The site on this alphaproteobacterial 2-phospho-L-lactate guanylyltransferase posed a problem of mixed chemistry: a mostly helical surface rich in leucine, methionine and alanine, interrupted by acidic and basic side chains. A binder had to cover the nonpolar parts without stranding those charges away from water or a partner.

The target sequence: MNWTALVPLKQGAERKTRLAGVLLREQRIAMTETMAALLLSCLREVDAIGRIVLLAPAPMAGVTWRADGGRGVNGELAAYRAEHPRDALLVIHPDLPDVTPSDIAALLAATSDGRIAIAPDRHGTGTNALALPAGAAIGFAFGPDSCARHRSAAGNRAAIVERHGLAFDIDEPEDLALMAARAGS

The starting design, a 67-residue minibinder with two helices: RRRERRLEALRRLFRAAIEIFEQLFDAMRRRRKRGGGGHPSEEEQTQIDLFIFLIQMLIRFIDRIFQ

In silico complex, binder last:
Amino acid sequence: MNWTALVPLKQGAERKTRLAGVLLREQRIAMTETMAALLLSCLREVDAIGRIVLLAPAPMAGVTWRADGGRGVNGELAAYRAEHPRDALLVIHPDLPDVTPSDIAALLAATSDGRIAIAPDRHGTGTNALALPAGAAIGFAFGPDSCARHRSAAGNRAAIVERHGLAFDIDEPEDLALMAARAGS
Amino acid sequence: RRRERRLEALRRLFRAAIEIFEQLFDAMRRRRKRGGGGHPSEEEQTQIDLFIFLIQMLIRFIDRIFQ
């Protein structure tokens, strides 16, 4: 199976978290682009992935770039899917500091019987990754309560994949504190 | 090419870490001028955590490209 990995990245400009209250815009951009670089490196180690596309306002060196046209993440994903309706498509959030190639491979393997694989965030409410096997379609509903919305959209085809590296995202100052406390681990 | 992508990503990670370090150094100087003692503010602590986080990510990236 030759997967396309589509990585949406806002580059810090639209972050509305508590981090925006304690970090400068350039610091938030550095944080997210660093995690994106690590994710891209991780994706390149997954044999099943034959193409990686960064969906962002600006390019990053060394990766295929699709400009974010300001339609919102769900609109941009829908536009991409309309252009590539038959591809096996992985949508994966870049803010996953603990992600491994094994985590991604497990997510893709969950689609082997035609199911749509959903990786919830650590709270079970959001979606950090979504894998659509070739030809599969659902309405993209990233945002509040997206895990439930994607599960509903997939219906009987839903496969929930729970792995630490797919669930743990950096969103709040406490998340950075957790990572810093593990230094040297 | 793979080598060029890895080199550019590494350069970007180093630049990010250096910029955060410089900001932390400036913040520590400002705290000393205010006479604030040895405890960082919430903002300063988060920036310290970010610096440590970026170093962790740099190490992981290096490990991945040289394994």
């Amino acid at each position: 199976m030759n997967w396309t990995a589509l990585v949406p990245l806002k580059q810090g400009a639209e972050r509305k978290t508590r981090l925006a209250g304690v970090l400068l815009r350039e610091q938030r951009i550095a944080m997210t682009e660093t995690m994106a670089a690590l994710l891209l490196s991780c994706l390149r180690e997954v044999d099943a992935i034959g193409r990686i596309v960064l969906l962002a306002p600006a390019p990053m060196a060394g990766v295929t770039w699709r400009a974010d046209g300001g339609r919102g993440v769900n609109g941009e994903l829908a536009a991409y899917r309309a252009e590539h309706p038959r591809d096996a498509l992985l949508v994966i959030h870049p803010d996953l500091p603990d992600v491994t190639p094994s985590d991604i491979a497990a997510l893709l393997a969950a689609t082997s019987d035609g199911r749509i694989a959903i990786a919830p965030d650590r709270h079970g409410t959001g979606t950090n990754a979504l894998a659509l096997p070739a030809g599969a379609a659902i309405g993209f509903a990233f945002g509040p309560d997206s895990c439930a919305r994607h599960r509903s959209a997939a219906g009987n085809r839903a496969a929930i994949v729970e792995r630490h590296g797919l669930a743990f995202d950096i969103d709040e100052p406490e998340d950075l504190a957790l990572m810093a406390a593990r230094a040297g681990s | 090419r793979r080598r060029e992508r890895r080199l550019e990503a590494l350069r970007r990670l180093f630049r990010a870490a250096i910029e955060i370090f410089e900001q932390l150094f400036d913040a520590m100087r400002r705290r000393r001028k205010r006479g604030g003692g040895g405890h960082p503010s919430e903002e300063e602590q988060t920036q310290i955590d970010l610096f440590i986080f970026l170093i962790q990510m740099l190490i992981r990236f290096i490990d991945r490209i040289f394994q």

All structures and binding effects described here were predicted by computation, and none was measured. At each step, a script made one or two replacements in the working design, the best binder so far.

## Step 1: Q23A

Gln23, on the binder's first helix, lay against target Gln27 and hydrogen-bonded to it. Replacing it with alanine gave a predicted loss. Ala23 made no lasting contact, probably because a methyl group could neither reach as far nor form the bond.

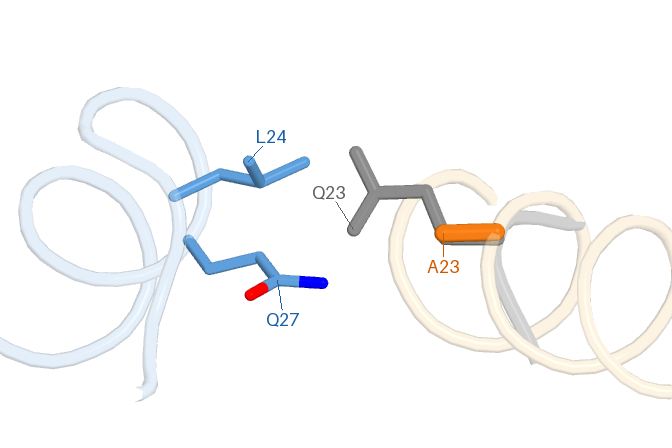
Q23A near target Leu24 and Gln27, with the old side chain gray, the new one orange and target residues blue. Here and below, any dashes link polar atoms that lie close in one sampled model; only those that persist from model to model count as bonds in the text.

## Step 2: F53I

Isoleucine replaced Phe53, whose ring extended from the second helix to target Met31, Met35, Pro97, Ile170, Leu176 and Met179. The variant underperformed in silico. It could not be placed reliably on the target, so contacts offered no explanation.

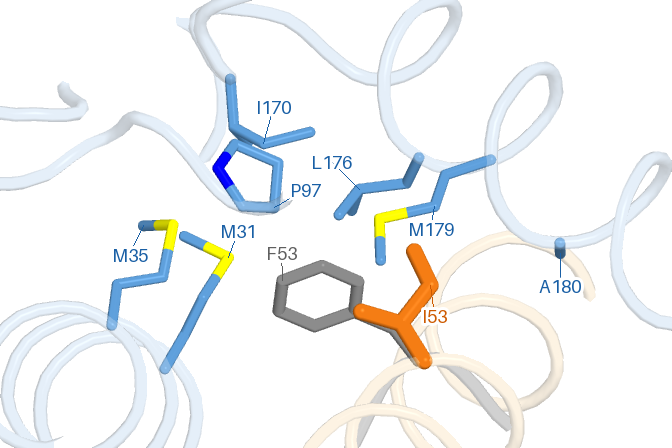
F53I among target Met31, Met35, Pro97, Ile170, Leu176 and Met179.

## Step 3: D49Y and R64N

On the second helix, Asp49 rested on target Leu176, Ala177 and Ala180, while Arg64 touched target Ser41 and Cys42 and formed a salt bridge with Glu45. Tyrosine and asparagine in their places brought a large predicted loss. The binding geometry was uncertain; added bulk at 49 or the missing charge at 64 might have contributed.

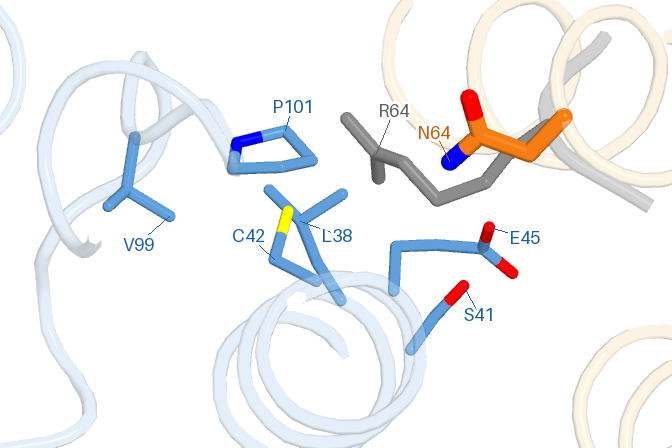
R64N beside target Ser41, Cys42 and Glu45.

## Step 4: I20K and E43Q

Lysine replaced Ile20, which touched target Gln27, and glutamine replaced Glu43, which touched target Val22. Together they underperformed in silico. No dependable complex emerged, and the effects of adding one charge and removing another could not be separated.

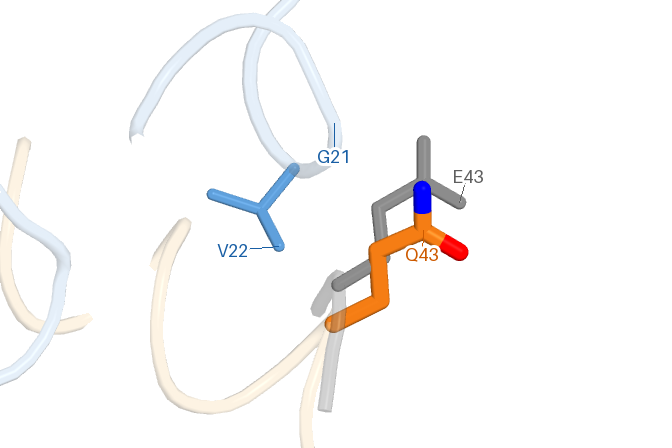
E43Q near target Gly21 and Val22.

## Step 5: R5Q and A9I

On the first helix, Arg5 touched target Gly62 and sat near the similarly charged target Arg44; Ala9 had no consistent partner. Changing them to glutamine and isoleucine produced a predicted gain, and both entered the working design. Gln5 still met Gly62, while Ile9 only grazed target Ala37. Reduced charge repulsion was a plausible reason, though neither replacement was tested alone.

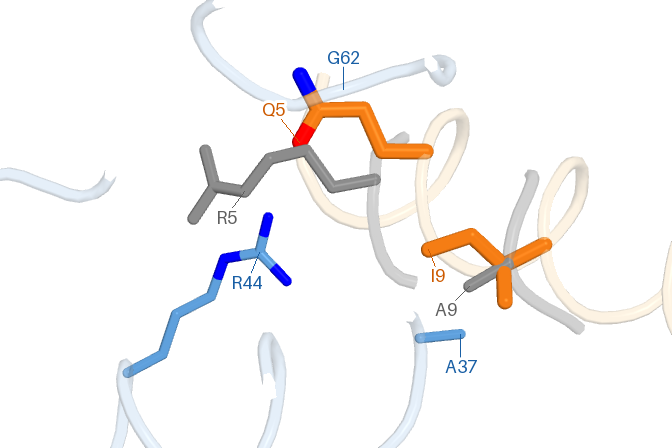
R5Q and A9I with target Ala37, Arg44 and Gly62.

## Step 6: I52N

Ile52, lying against target Ala180, became asparagine. The result was a predicted loss. Asn52 kept that contact and binder Ile9 settled onto target Ala37, but some packing against target Gly62, Thr34 and Leu38 disappeared. A polar amide probably suited alanine's methyl group less well than a hydrocarbon did.

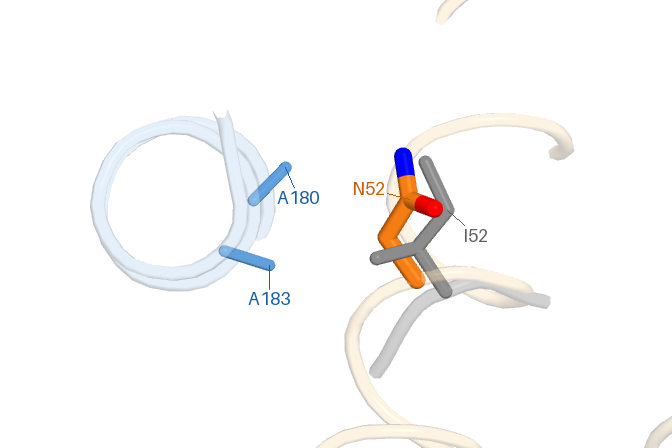
I52N facing target Ala180 and Ala183.

## Step 7: Q23K and D49A

Lysine replaced Gln23, the hydrogen-bond partner of target Gln27, and alanine replaced Asp49 over target Leu176, Ala177 and Ala180. This pair underperformed severely in silico. Its position on the target was unresolved. Both replacements made an arginine-rich binder more positive, which may have compounded the removal of the original contacts.

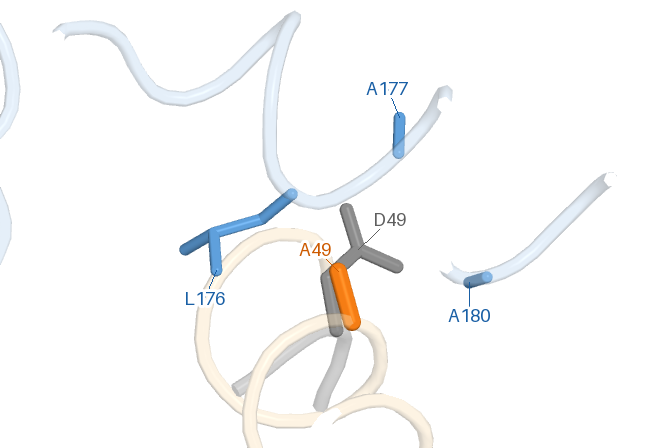
D49A alongside target Leu176, Ala177 and Ala180.

## Step 8: M57P

Met57, which reached from the second helix to target Thr34 and Pro97, became proline. A large predicted loss followed. There was no trustworthy arrangement to inspect, but proline lacks the backbone NH that helical hydrogen bonding needs and likely distorted this helix.

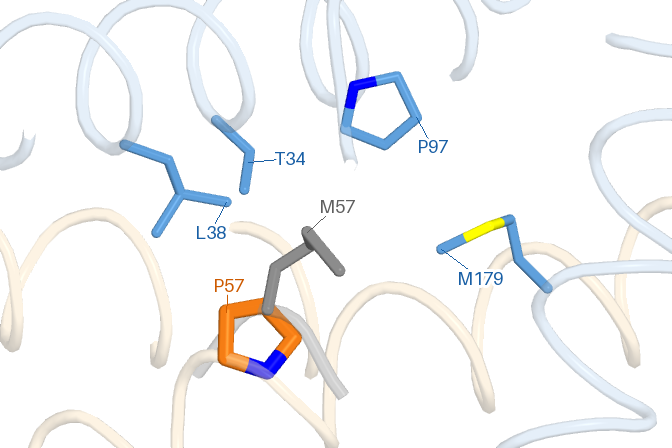
M57P near target Thr34, Leu38, Pro97 and Met179.

## Step 9: L13Y

Tyrosine replaced Leu13, a first-helix residue resting on target Thr34. The design underperformed in silico. Yet Tyr13 packed against target Thr34 and Ala37 and hydrogen-bonded to the backbone of Thr34 and Leu38. These added contacts did not explain the loss; perhaps the ring was costly to accommodate.

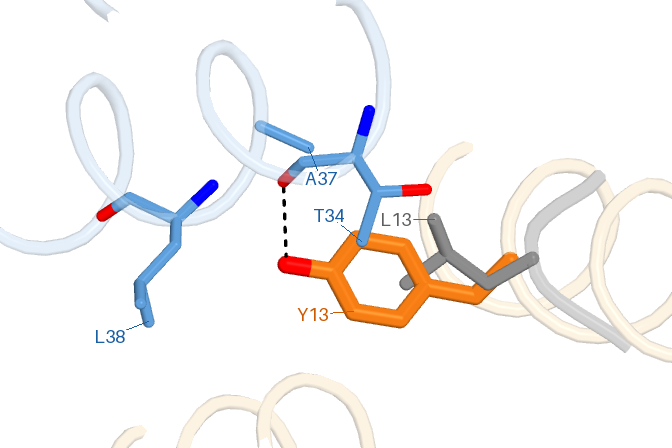
L13Y beside target Thr34, Ala37 and Leu38.

## Step 10: L13W and L50F

Two leucines became aromatic: Leu13, against target Thr34, and Leu50, among target Leu23, Gln27, Met31 and Leu176. The combination gave a predicted loss. Trp13 still touched Thr34, Phe50 kept every partner except Leu176, and other contacts along the second helix rearranged. Either ring may have been too bulky.

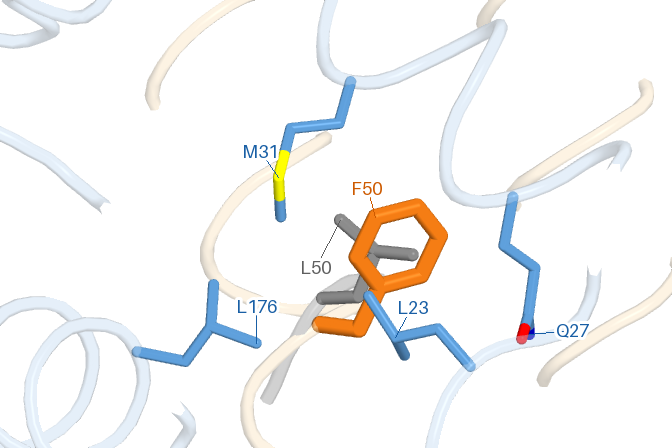
L50F among target Leu23, Gln27, Met31 and Leu176.

## Step 11: L13F and E43L

Phenylalanine replaced Leu13 at target Thr34, and leucine replaced Glu43 at target Val22. In silico, the variant underperformed the working design. Both positions kept their partners, while binder Phe61 lost touch with target Leu38. Poor accommodation of rings at 13 would fit again, although E43L could also have been responsible.

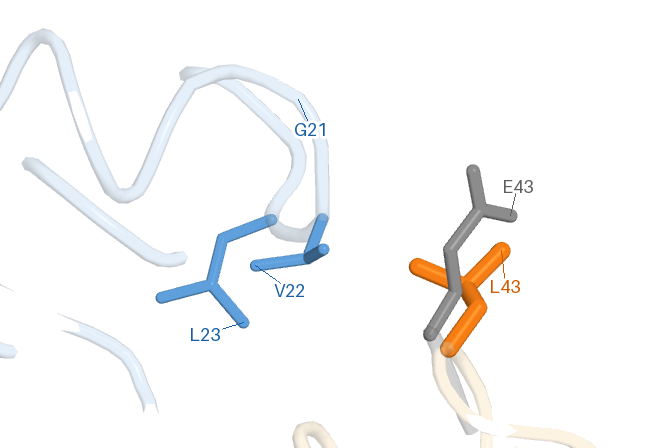
E43L next to target Gly21, Val22 and Leu23.

## Step 12: R60K

Arg60 touched target Leu38, hydrogen-bonded to the backbone of Pro97 and formed a salt bridge with Asp98, all close to target Arg182. Lysine outperformed it in silico and was carried forward. Lys60 preserved these interactions, and binder Phe61 gained contact with target Ala37. Arg182 remained nearby, but a compact ammonium group may have fitted this mixed-charge spot better than a broad guanidinium.

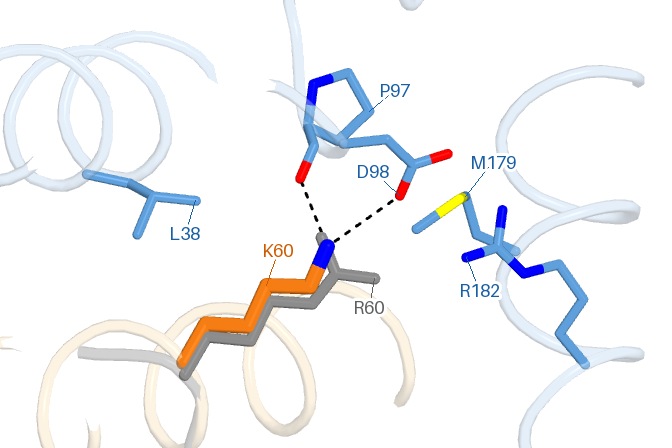
R60K with target Leu38, Pro97, Asp98 and Arg182.

## Step 13: I52Y

Tyrosine took the place of Ile52 against target Ala180. This registered as a predicted loss. The ring touched the same alanine and found no further partner. Together with I52N, this suggested a preference for an aliphatic side chain, though the contacts alone did not show why.

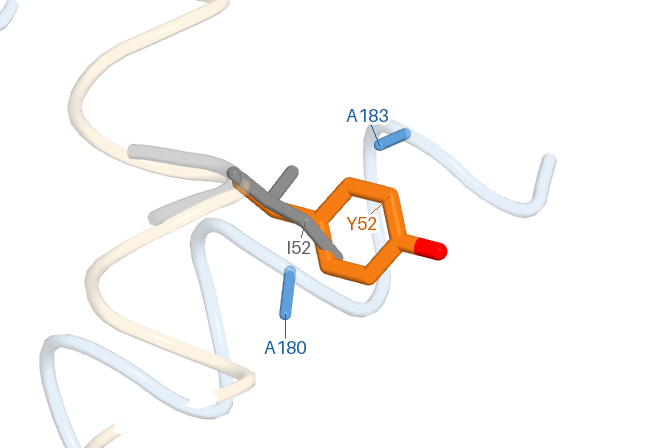
I52Y facing target Ala180 and Ala183.

## Step 14: D49S

Asp49, spanning target Leu176, Ala177 and Ala180, was shortened to serine. The predicted loss was large. Ser49 reached only Leu176, and other losses included a salt bridge between binder Glu42 and target Arg18. Aspartate's reach or charge probably helped seat the second helix, consistent with both earlier pairs that removed it.

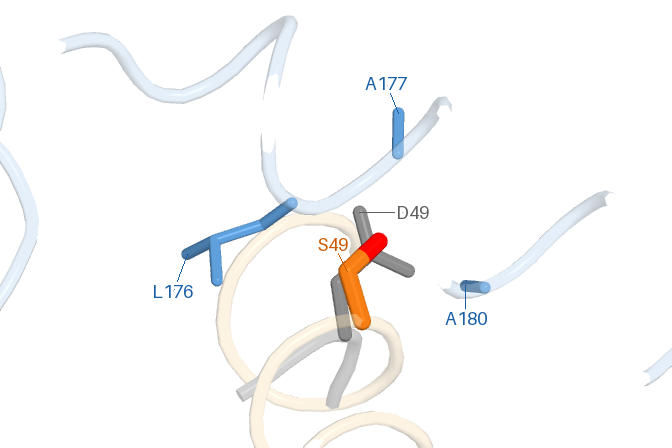
D49S alongside target Leu176, Ala177 and Ala180.

## Step 15: L50A

Leu50, in contact with target Leu23, Gln27, Met31 and Leu176, was trimmed to alanine. A predicted gain made this the working design. Ala50 touched only Leu23, but binder Leu13, Ile20 and Gln23 now met target Glu33, Glu26 and Leu24, respectively. Less bulk may have let the helices settle more favorably, outweighing the loss of binder Gln23's hydrogen bond and Glu42's salt bridge.

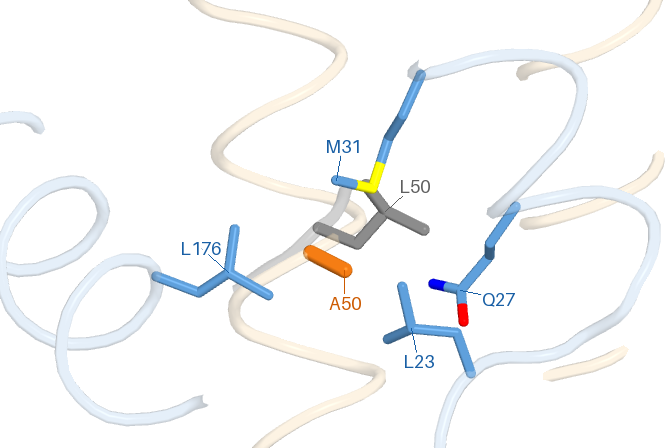
L50A among target Leu23, Gln27, Met31 and Leu176.

## Step 16: F53V and F61L

Valine replaced Phe53 in the target's methionine-rich patch, and leucine replaced Phe61, which lay on target Ala37 and Leu38. The pair outperformed the working design in silico and was kept. Val53 touched target Leu176, Met179 and Ala180, and Leu61 retained Ala37. Binder Ala50 now reached target Leu176, while binder Leu54 and Met57 reached target Met31.

Smaller side chains may have let their neighbors approach. Since F53I had underperformed earlier, the gain might have depended on valine specifically, on F61L or on intervening replacements such as L50A.

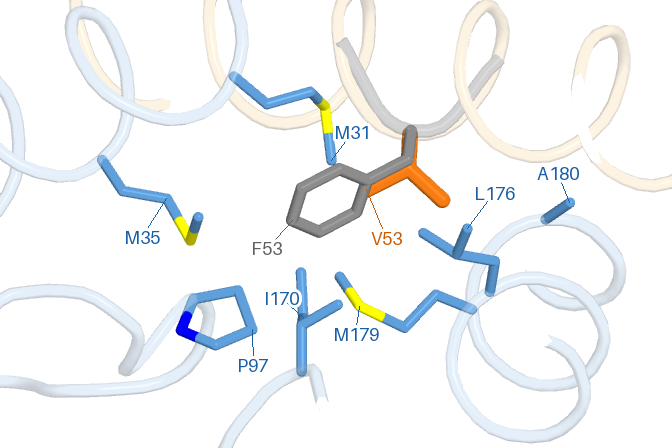
F53V with target Met31, Met35, Leu176, Met179 and Ala180.

## The final design and what the target wants

The design from step 16 was the best overall, a large predicted gain over the start, and carried R5Q, A9I, L50A, F53V, R60K and F61L.

Its sequence: RRREQRLEILRRLFRAAIEIFEQLFDAMRRRRKRGGGGHPSEEEQTQIDAFIVLIQMLIKLIDRIFQ

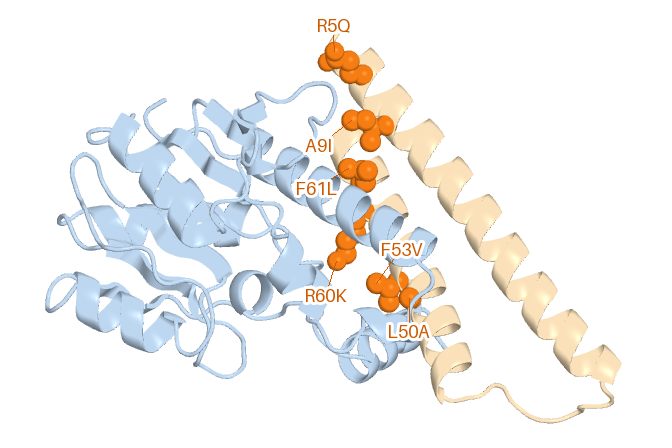
The final complex, with the target pale blue, the binder pale orange and side chains that differ from the start as orange spheres.

The predictions favored a second helix presenting modestly sized nonpolar side chains. Binder Ala50, Ile52, Val53, Leu54, Met57 and Leu61 covered the target surface around Leu23, Met31, Thr34, Ala37, Leu176 and Ala180. Charged binder residues flanked them: aspartate at 49, lysine at 60 facing target Asp98, and arginine at 64 facing target Glu45, although the last was never varied alone. On the first helix, the predictions favored leucine at 13, glutamine at 23, and a neutral residue at 5 together with isoleucine at 9.

They disfavored replacing Asp49, putting proline within the second helix, and placing aromatic rings at 13 or asparagine or tyrosine at 52. Extra contacts from a single side chain did not ensure a predicted gain; the fit of the whole helical face appeared to matter more.